Mutating an antibody Fv against a bacterial aldolase

The target was a protein from Alphaproteobacteria annotated as 2,4-dihydroxyhept-2-ene-1,7-dioic acid aldolase, or possibly one domain of it. The site consisted mainly of helices, with neighbouring loop and strand residues.

Target sequence: MTRSATTTIHSTKAGSYLQQLCKHFGHKVEADFTPNSGWIKFGFGRADLSAEPDCLKMTATSDDPQALATLKQVLASHLERFAFREDLRIDWKE

Starting antibody Fv: VH: QVKLVQSGAEVKKPGASVKVSCKASGYTFTKANYAWVRQAPGQGLEWIGEINLRRRSTNYAQKFQGRATMTADTSTSTVYMELSSLRSEDTAVYYCARYTESKWTLAVWGQGTTVTVSS VL: DIQMTQSPSSLSASVGDRVTITCQASQDLLFEQNWYQQKPGKAPKLLIYYARILVSGVPSRFSGSGSGTDYTFTISSLQPEDIATYYCQQDDGPIHTFGGGTKVEIK

A model of the two together, with the target as the first chain:
Amino acid sequence: MTRSATTTIHSTKAGSYLQQLCKHFGHKVEADFTPNSGWIKFGFGRADLSAEPDCLKMTATSDDPQALATLKQVLASHLERFAFREDLRIDWKE
Amino acid sequence: QVKLVQSGAEVKKPGASVKVSCKASGYTFTKANYAWVRQAPGQGLEWIGEINLRRRSTNYAQKFQGRATMTADTSTSTVYMELSSLRSEDTAVYYCARYTESKWTLAVWGQGTTVTVSS
Amino acid sequence: DIQMTQSPSSLSASVGDRVTITCQASQDLLFEQNWYQQKPGKAPKLLIYYARILVSGVPSRFSGSGSGTDYTFTISSLQPEDIATYYCQQDDGPIHTFGGGTKVEIK
Repeated sequence: MTRSATTTIHSTKAGSYLQQLCKHFGHKVEADFTPNSGWIKFGFGRADLSAEPDCLKMTATSDDPQALATLKQVLASHLERFAFREDLRIDWKE
Repeated sequence: QVKLVQSGAEVKKPGASVKVSCKASGYTFTKANYAWVRQAPGQGLEWIGEINLRRRSTNYAQKFQGRATMTADTSTSTVYMELSSLRSEDTAVYYCARYTESKWTLAVWGQGTTVTVSS
Repeated sequence: DIQMTQSPSSLSASVGDRVTITCQASQDLLFEQNWYQQKPGKAPKLLIYYARILVSGVPSRFSGSGSGTDYTFTISSLQPEDIATYYCQQDDGPIHTFGGGTKVEIK
């Protein structure tokens, strides 16, 4: 049973964060991006990203609830690292 | 299905260079990241560096900067690691490994290549 | 380069014992931390990735936990075939680093 969670983050650096996330994980897993969309295939799930001028949307998908929880933590913590100059609010909705 | 086959054992003198090969089969060669890891006798694993063919980049541990060079030949699906200015402490088993991500696929390791550096 | 301090360097335990190995990183890894098993004369084998995700086919007695700089590997009930050296590894930065290893033996 496929499960997903979505978060929408308000930032004018959405495109930059999307790129940084996809480049970071693309080191060892399949990932790709354009200026306004991207995806990352983890071994335990998948992330889909989209960016508008002031908004980043991330959708995490997995078949396993525990893997989904881990994927949410992985994505949020890395975004917070890249966004060290902002206090981003990251709230997941399932 | 993915298999990494390494070149045979080498005996070298101090000051020489060694170039170890690692032939990959089973997957698209240019979409993968390959690492080199060594293990001296009785010692732990030591990461040397990586060559990422998808991103066209290399990264080396600080200890090996300037001595290690990683290259690839797409026509033969082979990655290489060359280590120069060899010393006796470079005596080790040298492994290549592949980072390939899928639900089933884990890092795949070659069989290892023993490099002995002695006077 | 990110340093990984693994402890203990060796341990001896009885079959059925709970075994715990720890690994401390010089900076937050954000779950980009792995565990490998190496049996004598063999290449290493990946057991756990992203700190917690068990590789398919690996026995459920193996587990990983932790966050930030502190990660733990556990064998809930040690078996004779678990005699090996275990390595933590980080792959958060561009330079991937192994811990010093923990040799596990049966009493």

On the target, the site spanned H24 to A31, K41 to F44, and helical residues between Q66 and R81. Numbering is sequential along each chain, and antibody residues are marked heavy or light. All structures and outcomes here were computed predictions, with nothing measured in a laboratory. Each mutant was made from, and compared with, the best design so far, called the parent sequence.

1. The first mutant changed E to V at heavy position 101 and D to F at light position 92. The glutamate had grazed target E30 and K41, and the aspartate had formed a salt bridge with target R81. The pair was predicted to improve binding and was carried forward. Light F92 packed against target H24, while heavy V101 only brushed target E30. Aromatic packing may have outweighed the lost salt bridge, although neither mutation was tested alone.

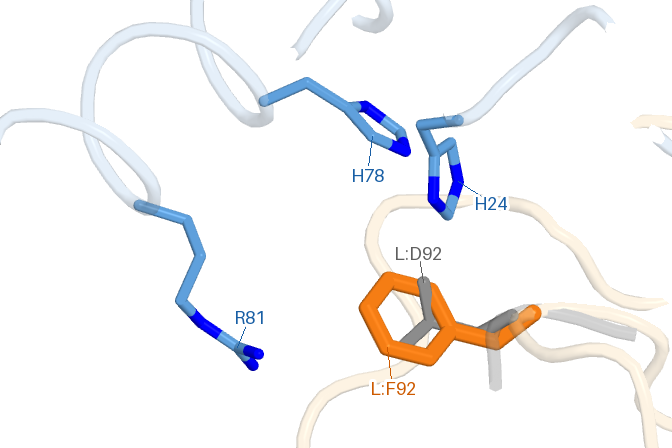
D to F at light position 92, with the old side chain gray, the new one orange, and target H24, H78 and R81 blue. Dashes in these pictures mark polar contacts in a single prediction; the text goes by what most predictions agree on, which may be fewer bonds.

2. V to Y at heavy position 101, near target E30, was combined with E to Q at light position 32. That glutamate had hydrogen-bonded to target H24 and H78 and paired with target K28. This mutant was predicted to be strongly deleterious. No reliable bound structure emerged, so the cause was uncertain, but glutamine lacks the charge needed for a salt bridge.

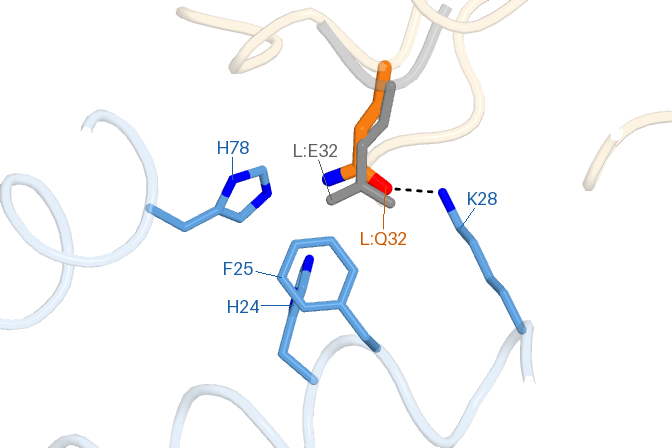
E to Q at light position 32, with target H24, F25, K28 and H78.

3. The next mutations were L to A at light position 30 and F to L at light position 31. The leucine had rested on target S77, H78 and R81, and the phenylalanine on target Q73 and V74. Binding was predicted to be impaired. Light A30 no longer reached target R81, whereas light L31 kept the same partners. The smaller side chains probably covered the helix less fully.

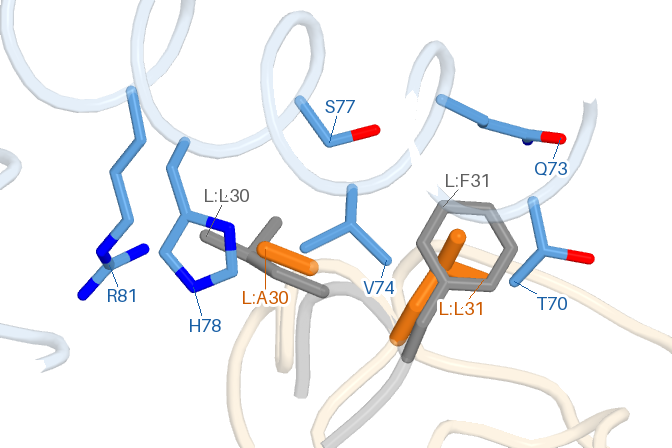
L to A at light position 30 and F to L at light position 31, with target Q73, V74, S77, H78 and R81.

4. S to E at heavy position 57 accompanied I to L at light position 53. The serine had made no lasting contact, and the isoleucine had lain against target F44, A67 and T70. Predicted to be beneficial, this mutant became the parent sequence. Light L53 met target F44, Q66 and T70, heavy E57 found no stable partner, and heavy N33 regained a hydrogen bond to the backbone of target H27. Leucine may have fitted the patch better, but its contribution was not isolated.

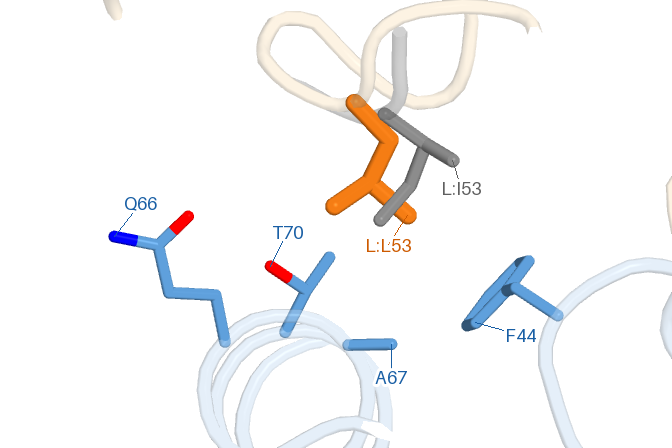
I to L at light position 53, with target F44, Q66, A67 and T70.

5. This mutant carried K to I at heavy position 103 and D to G at light position 91. The lysine had skimmed target G43, while the aspartate had packed against target K28 and formed a salt bridge with it. The changes were predicted to impair binding. Light G91 retained only a backbone hydrogen bond to target K28, and heavy I103 grazed target F42. Losing the charge pair likely cost more than was gained elsewhere, including a backbone bond between heavy S102 and target G43.

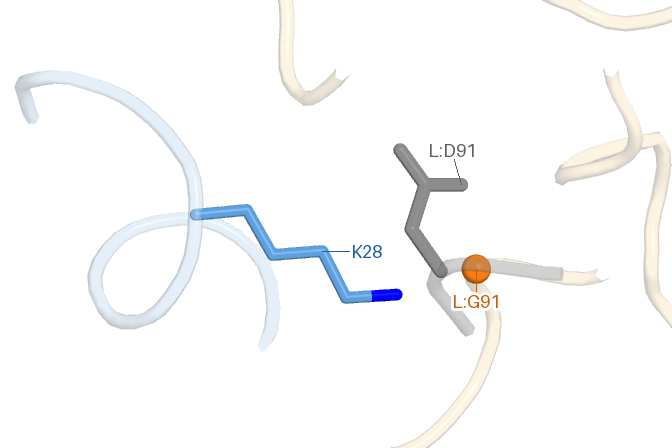
D to G at light position 91, with target K28.

6. R to G at heavy position 54 was paired with Y to E at heavy position 99. The arginine had hydrogen-bonded to the target backbone at G26 and V29, and the tyrosine had leaned on target K28. The predicted effect was neutral, and the parent sequence stood. Heavy G54 made no persistent contact and heavy E99 scarcely reached target K28, suggesting that the original contacts were dispensable.

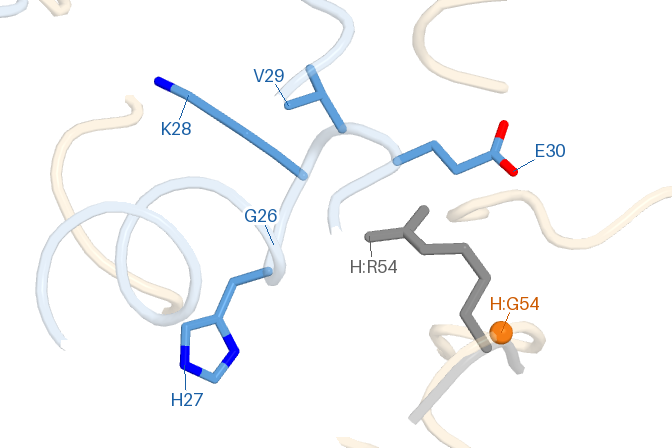
R to G at heavy position 54, with target G26 through E30.

7. The light chain received D to S at position 28, L to M at position 30 and E to D at position 32. The old residues had, respectively, paired with target R81, covered target S77, H78 and R81, and engaged target H24, F25, K28 and H78. The combination was predicted to impair binding severely. Light S28 lost the salt bridge, while light M30 kept its partners. Light D32 preserved the polar bonds but lost the packing, so length may have mattered there as well as charge.

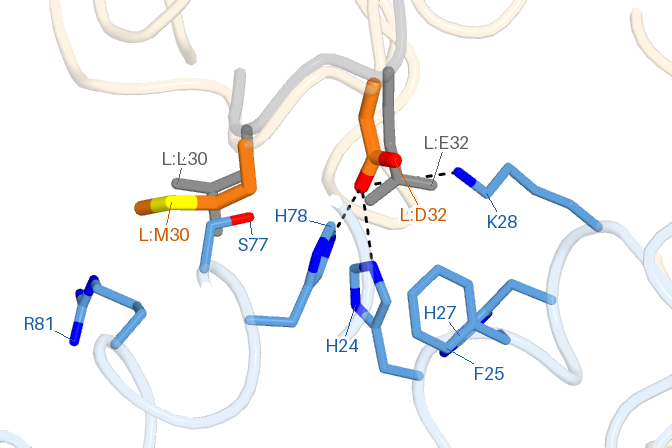
E to D at light position 32 and L to M at light position 30, with target H24, F25, K28, H78 and R81.

8. L to H at light position 30 replaced the leucine lying on target S77, H78 and R81, and R to N at light position 52 replaced the arginine bonded to target Q73. These mutations were predicted to be neutral and were not kept. Light H30 still packed against target H78 and R81 and added hydrogen bonds to S77 and H78, while light N52 bonded to target T70. The new polar contacts plausibly balanced those lost.

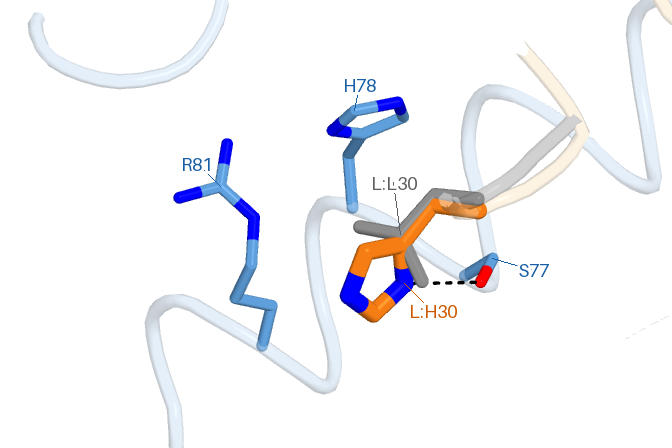
L to H at light position 30, with target S77, H78 and R81.

9. The same leucine was changed again, L to V at light position 30, together with G to K at light position 93, which bordered target H27. The result was predicted to be deleterious. Both new residues kept the old contacts, but light F31 left target V74 and heavy N52 lost its bond to the backbone of target H27. Branching close to the backbone in valine might have disturbed its neighbours, though the contacts gave no clear explanation.

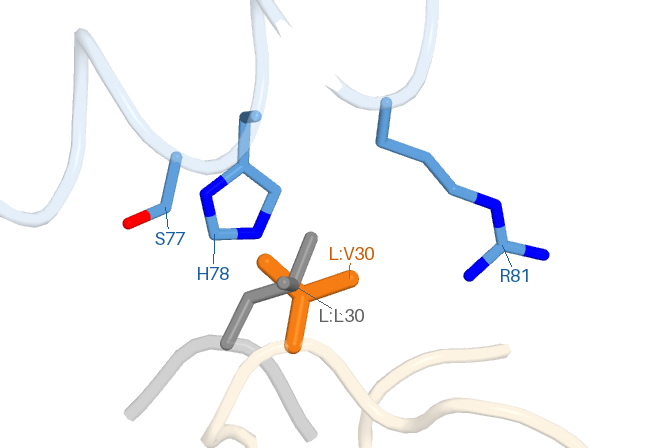
L to V at light position 30, with target S77, H78 and R81.

10. Another light-chain mutant combined Y to R at position 49, R to H at position 52 and P to T at position 94. The originals had touched target F44, Q73 and H27, respectively. Impaired binding was predicted. Light R49 still lay against target F44, but light H52 lost the hydrogen bond to target Q73 and light T94 had no stable contact. Those losses, or a charged group beside a hydrophobic ring, could have been responsible.

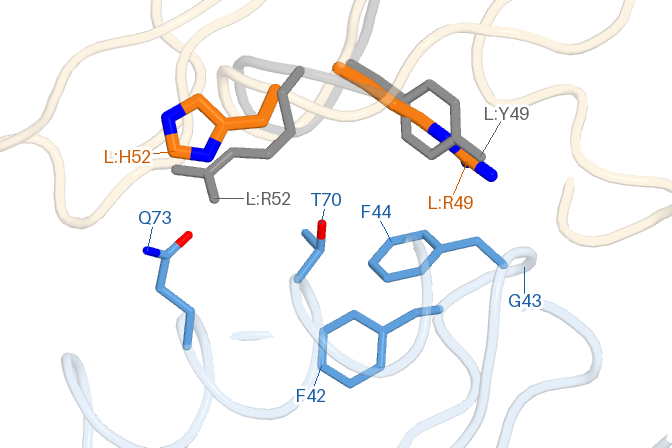
R to H at light position 52 and Y to R at light position 49, with target F44, T70 and Q73.

11. L to I at position 30, E to T at position 32 and Y to N at position 50 were made in the light chain. The leucine and glutamate had met the target surface around H78 and K28, and the tyrosine had covered target F42, F44 and V74. This set was predicted to be highly deleterious. The complex could not be modelled with confidence, perhaps because a charged anchor and an aromatic contact had been removed together.

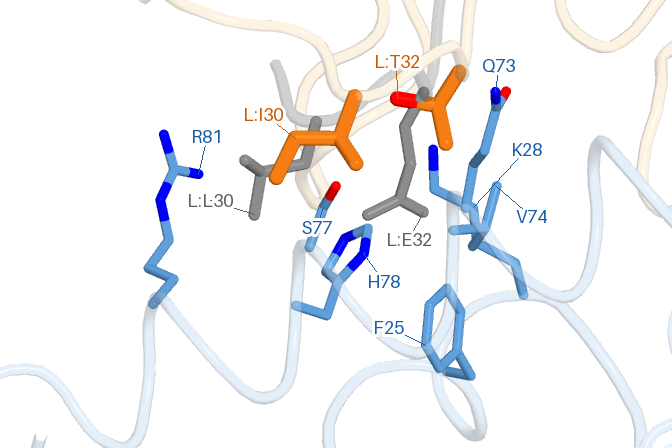
L to I at light position 30 and E to T at light position 32, with target F25, K28, S77, H78 and R81.

12. V to Y at heavy position 101 recurred, now with D to E at light position 28. In this parent sequence the valine had packed against target V29, and the aspartate had paired with target R81. Binding was predicted to be essentially unchanged, and neither mutation was retained. Heavy Y101 kept the packing, while light E28 lost the salt bridge. Tolerance of tyrosine here pointed to light Q32 as the likelier problem in mutant 2.

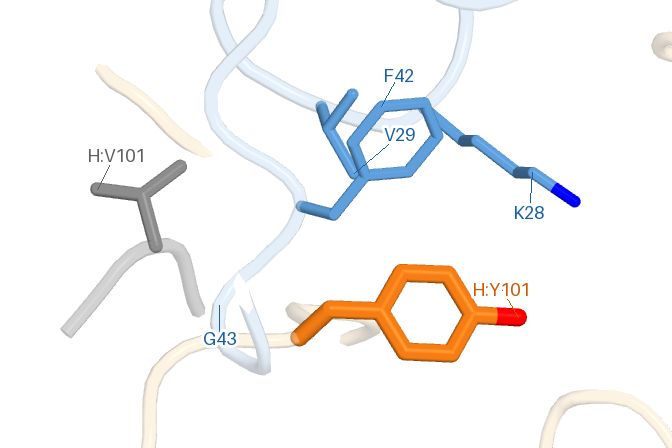
V to Y at heavy position 101, with the old binder overlaid on the new pose beside target K28, V29, F42 and G43.

13. E to P at heavy position 50 came with L to R at light position 53. The glutamate had brushed target H27, and the leucine had sat against target F44, Q66 and T70. Together they were predicted to impair binding greatly. Light R53 exchanged that packing for a hydrogen bond to target T70, the antibody shifted, and heavy N52 and R54 lost their bonds to the target backbone. Either charge on the nonpolar patch or distortion by proline could have moved it.

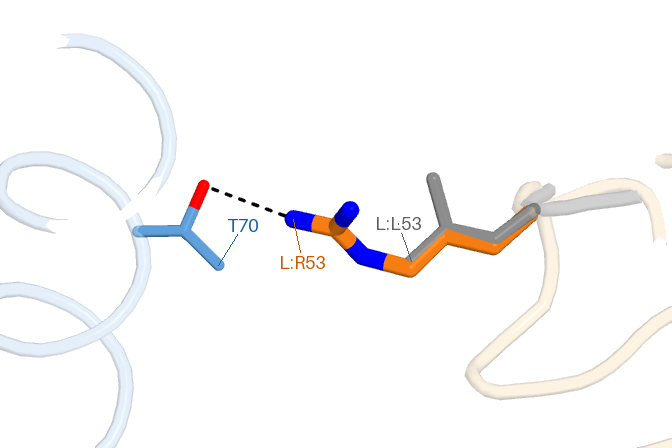
L to R at light position 53, with the old binder overlaid on the new pose beside target T70.

14. The heavy CDR3 loop received Y to V at position 99, S to G at position 102 and W to G at position 104. The tyrosine had contacted target K28 and the tryptophan target F44, while the serine had no regular partner. The mutant was predicted to improve binding and became the parent sequence. Heavy V99 and G104 made only glancing contacts, but heavy G102 bonded backbone to backbone with target G43. Heavy R55 and E57 also gained hydrogen bonds to target G26 and H27, respectively. Removing bulk may have let the heavy chain settle more favorably.

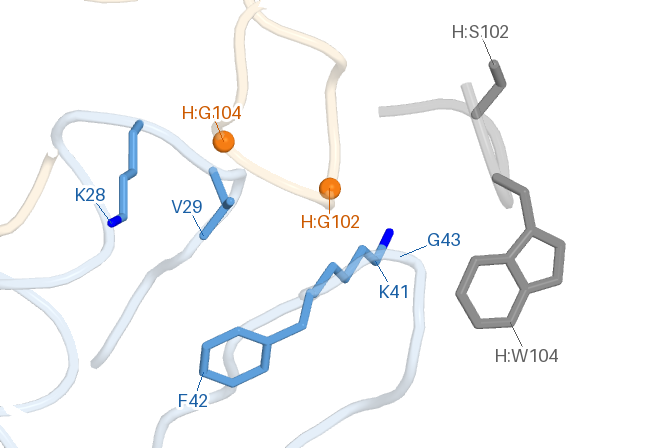
S to G at heavy position 102 and W to G at heavy position 104, with the old binder overlaid on the new pose beside target K28, V29 and G43.

15. R to L at heavy position 55 and K to V at heavy position 103 joined D to G at light position 91. The arginine had bonded to the backbone of target G26, the lysine had made only faint contacts, and the aspartate had paired with target K28. A deleterious effect was predicted. Heavy L55 packed against target H27, heavy V103 stayed marginal, and light G91 again lacked the salt bridge. That loss was a likely cause, although heavy position 103 had also changed in both mutants 5 and 15.

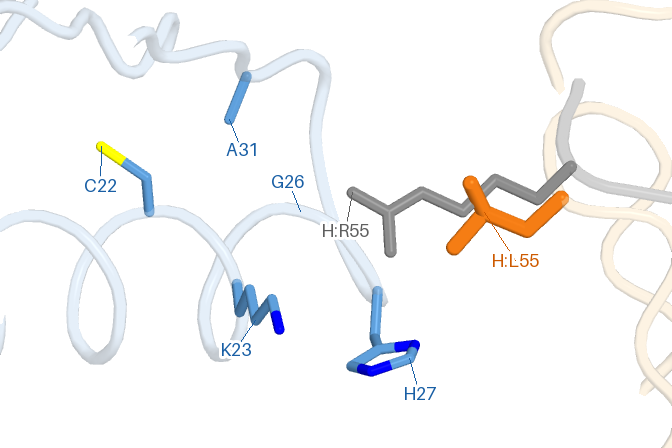
R to L at heavy position 55, with target G26, H27 and A31.

16. The light chain was given Q to Y at position 27, F to E at position 31 and F to V at position 92. The glutamine had grazed target R81, light F31 had covered target Q73 and V74, and light F92 had rested on target H24. These mutations were predicted to impair binding. Light Y27 remained peripheral, light E31 bonded to target S77 but left V74, and light V92 kept only its backbone bond to target H24. Reduced aromatic packing was the probable cost.

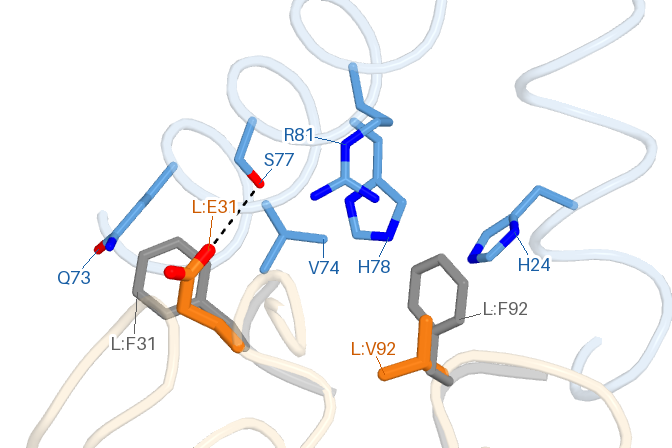
F to E at light position 31 and F to V at light position 92, with target H24, Q73, V74 and S77.

17. G to E at heavy position 102 and A to D at heavy position 107 were combined with F to Y at light position 92. The glycine had bonded to target G43, the alanine had lacked a steady partner, and the phenylalanine had lain on target H24. The mutant was predicted to be neutral and was not adopted. Heavy E102 kept the backbone bond, which therefore did not require glycine, and heavy D107 remained unengaged. Light Y92 still covered target H24 and also bonded to target R81, suggesting that either ring could serve.

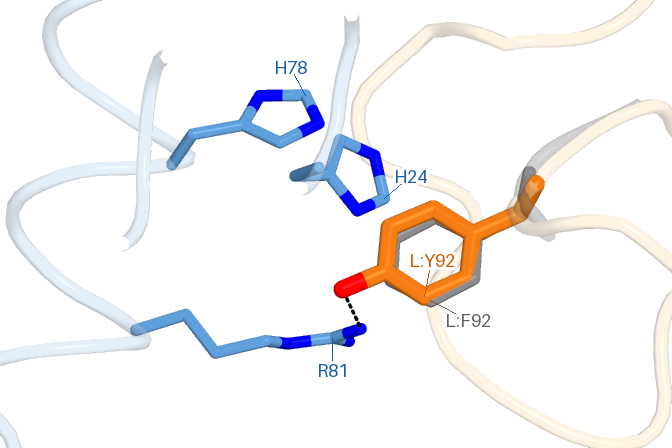
F to Y at light position 92, with target H24, H78 and R81.

The best design was mutant 14, which had a confidently modelled interface and was predicted to bind far better than the starting Fv. It had acquired heavy E57, V99, V101, G102 and G104, and light L53 and F92.

Final sequence: VH: QVKLVQSGAEVKKPGASVKVSCKASGYTFTKANYAWVRQAPGQGLEWIGEINLRRRETNYAQKFQGRATMTADTSTSTVYMELSSLRSEDTAVYYCARVTVGKGTLAVWGQGTTVTVSS VL: DIQMTQSPSSLSASVGDRVTITCQASQDLLFEQNWYQQKPGKAPKLLIYYARLLVSGVPSRFSGSGSGTDYTFTISSLQPEDIATYYCQQDFGPIHTFGGGTKVEIK

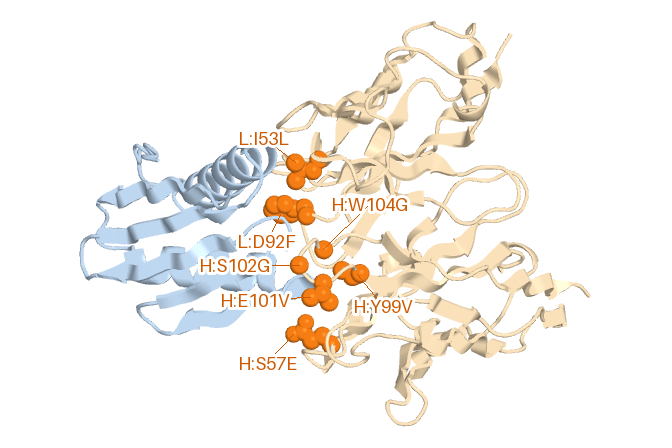
The final complex, with the target pale blue, the binder pale orange, and side chains that differ from the start as orange spheres.

Overall, the predictions favored an acidic light-chain centre surrounded by aromatic and nonpolar packing. Light E32 and D91 paired with target K28, and the glutamate also reached target H24 and H78. Around them, the preferred residues were phenylalanine or tyrosine at light position 92 against target H24, light F31 against target Q73 and V74, and leucine or histidine at light position 30 over target H78 and R81. Light Y49, Y50 and L53 covered the hydrophobic patch around target F44. In the heavy chain, the predictions favored a less bulky CDR3 and hydrogen bonds to the target backbone, notably from heavy N33 and N52 to target H27 and from heavy position 102 to target G43.

The predictions argued most strongly against shortening or neutralizing light E32, and against the combinations containing light N50, light R53 or heavy P50. They also disfavored removing the acid at light position 91, shrinking light L30, or giving up the rings at light positions 31, 49 and 92. Because every mutant carried several mutations, these preferences for individual positions remained inferences.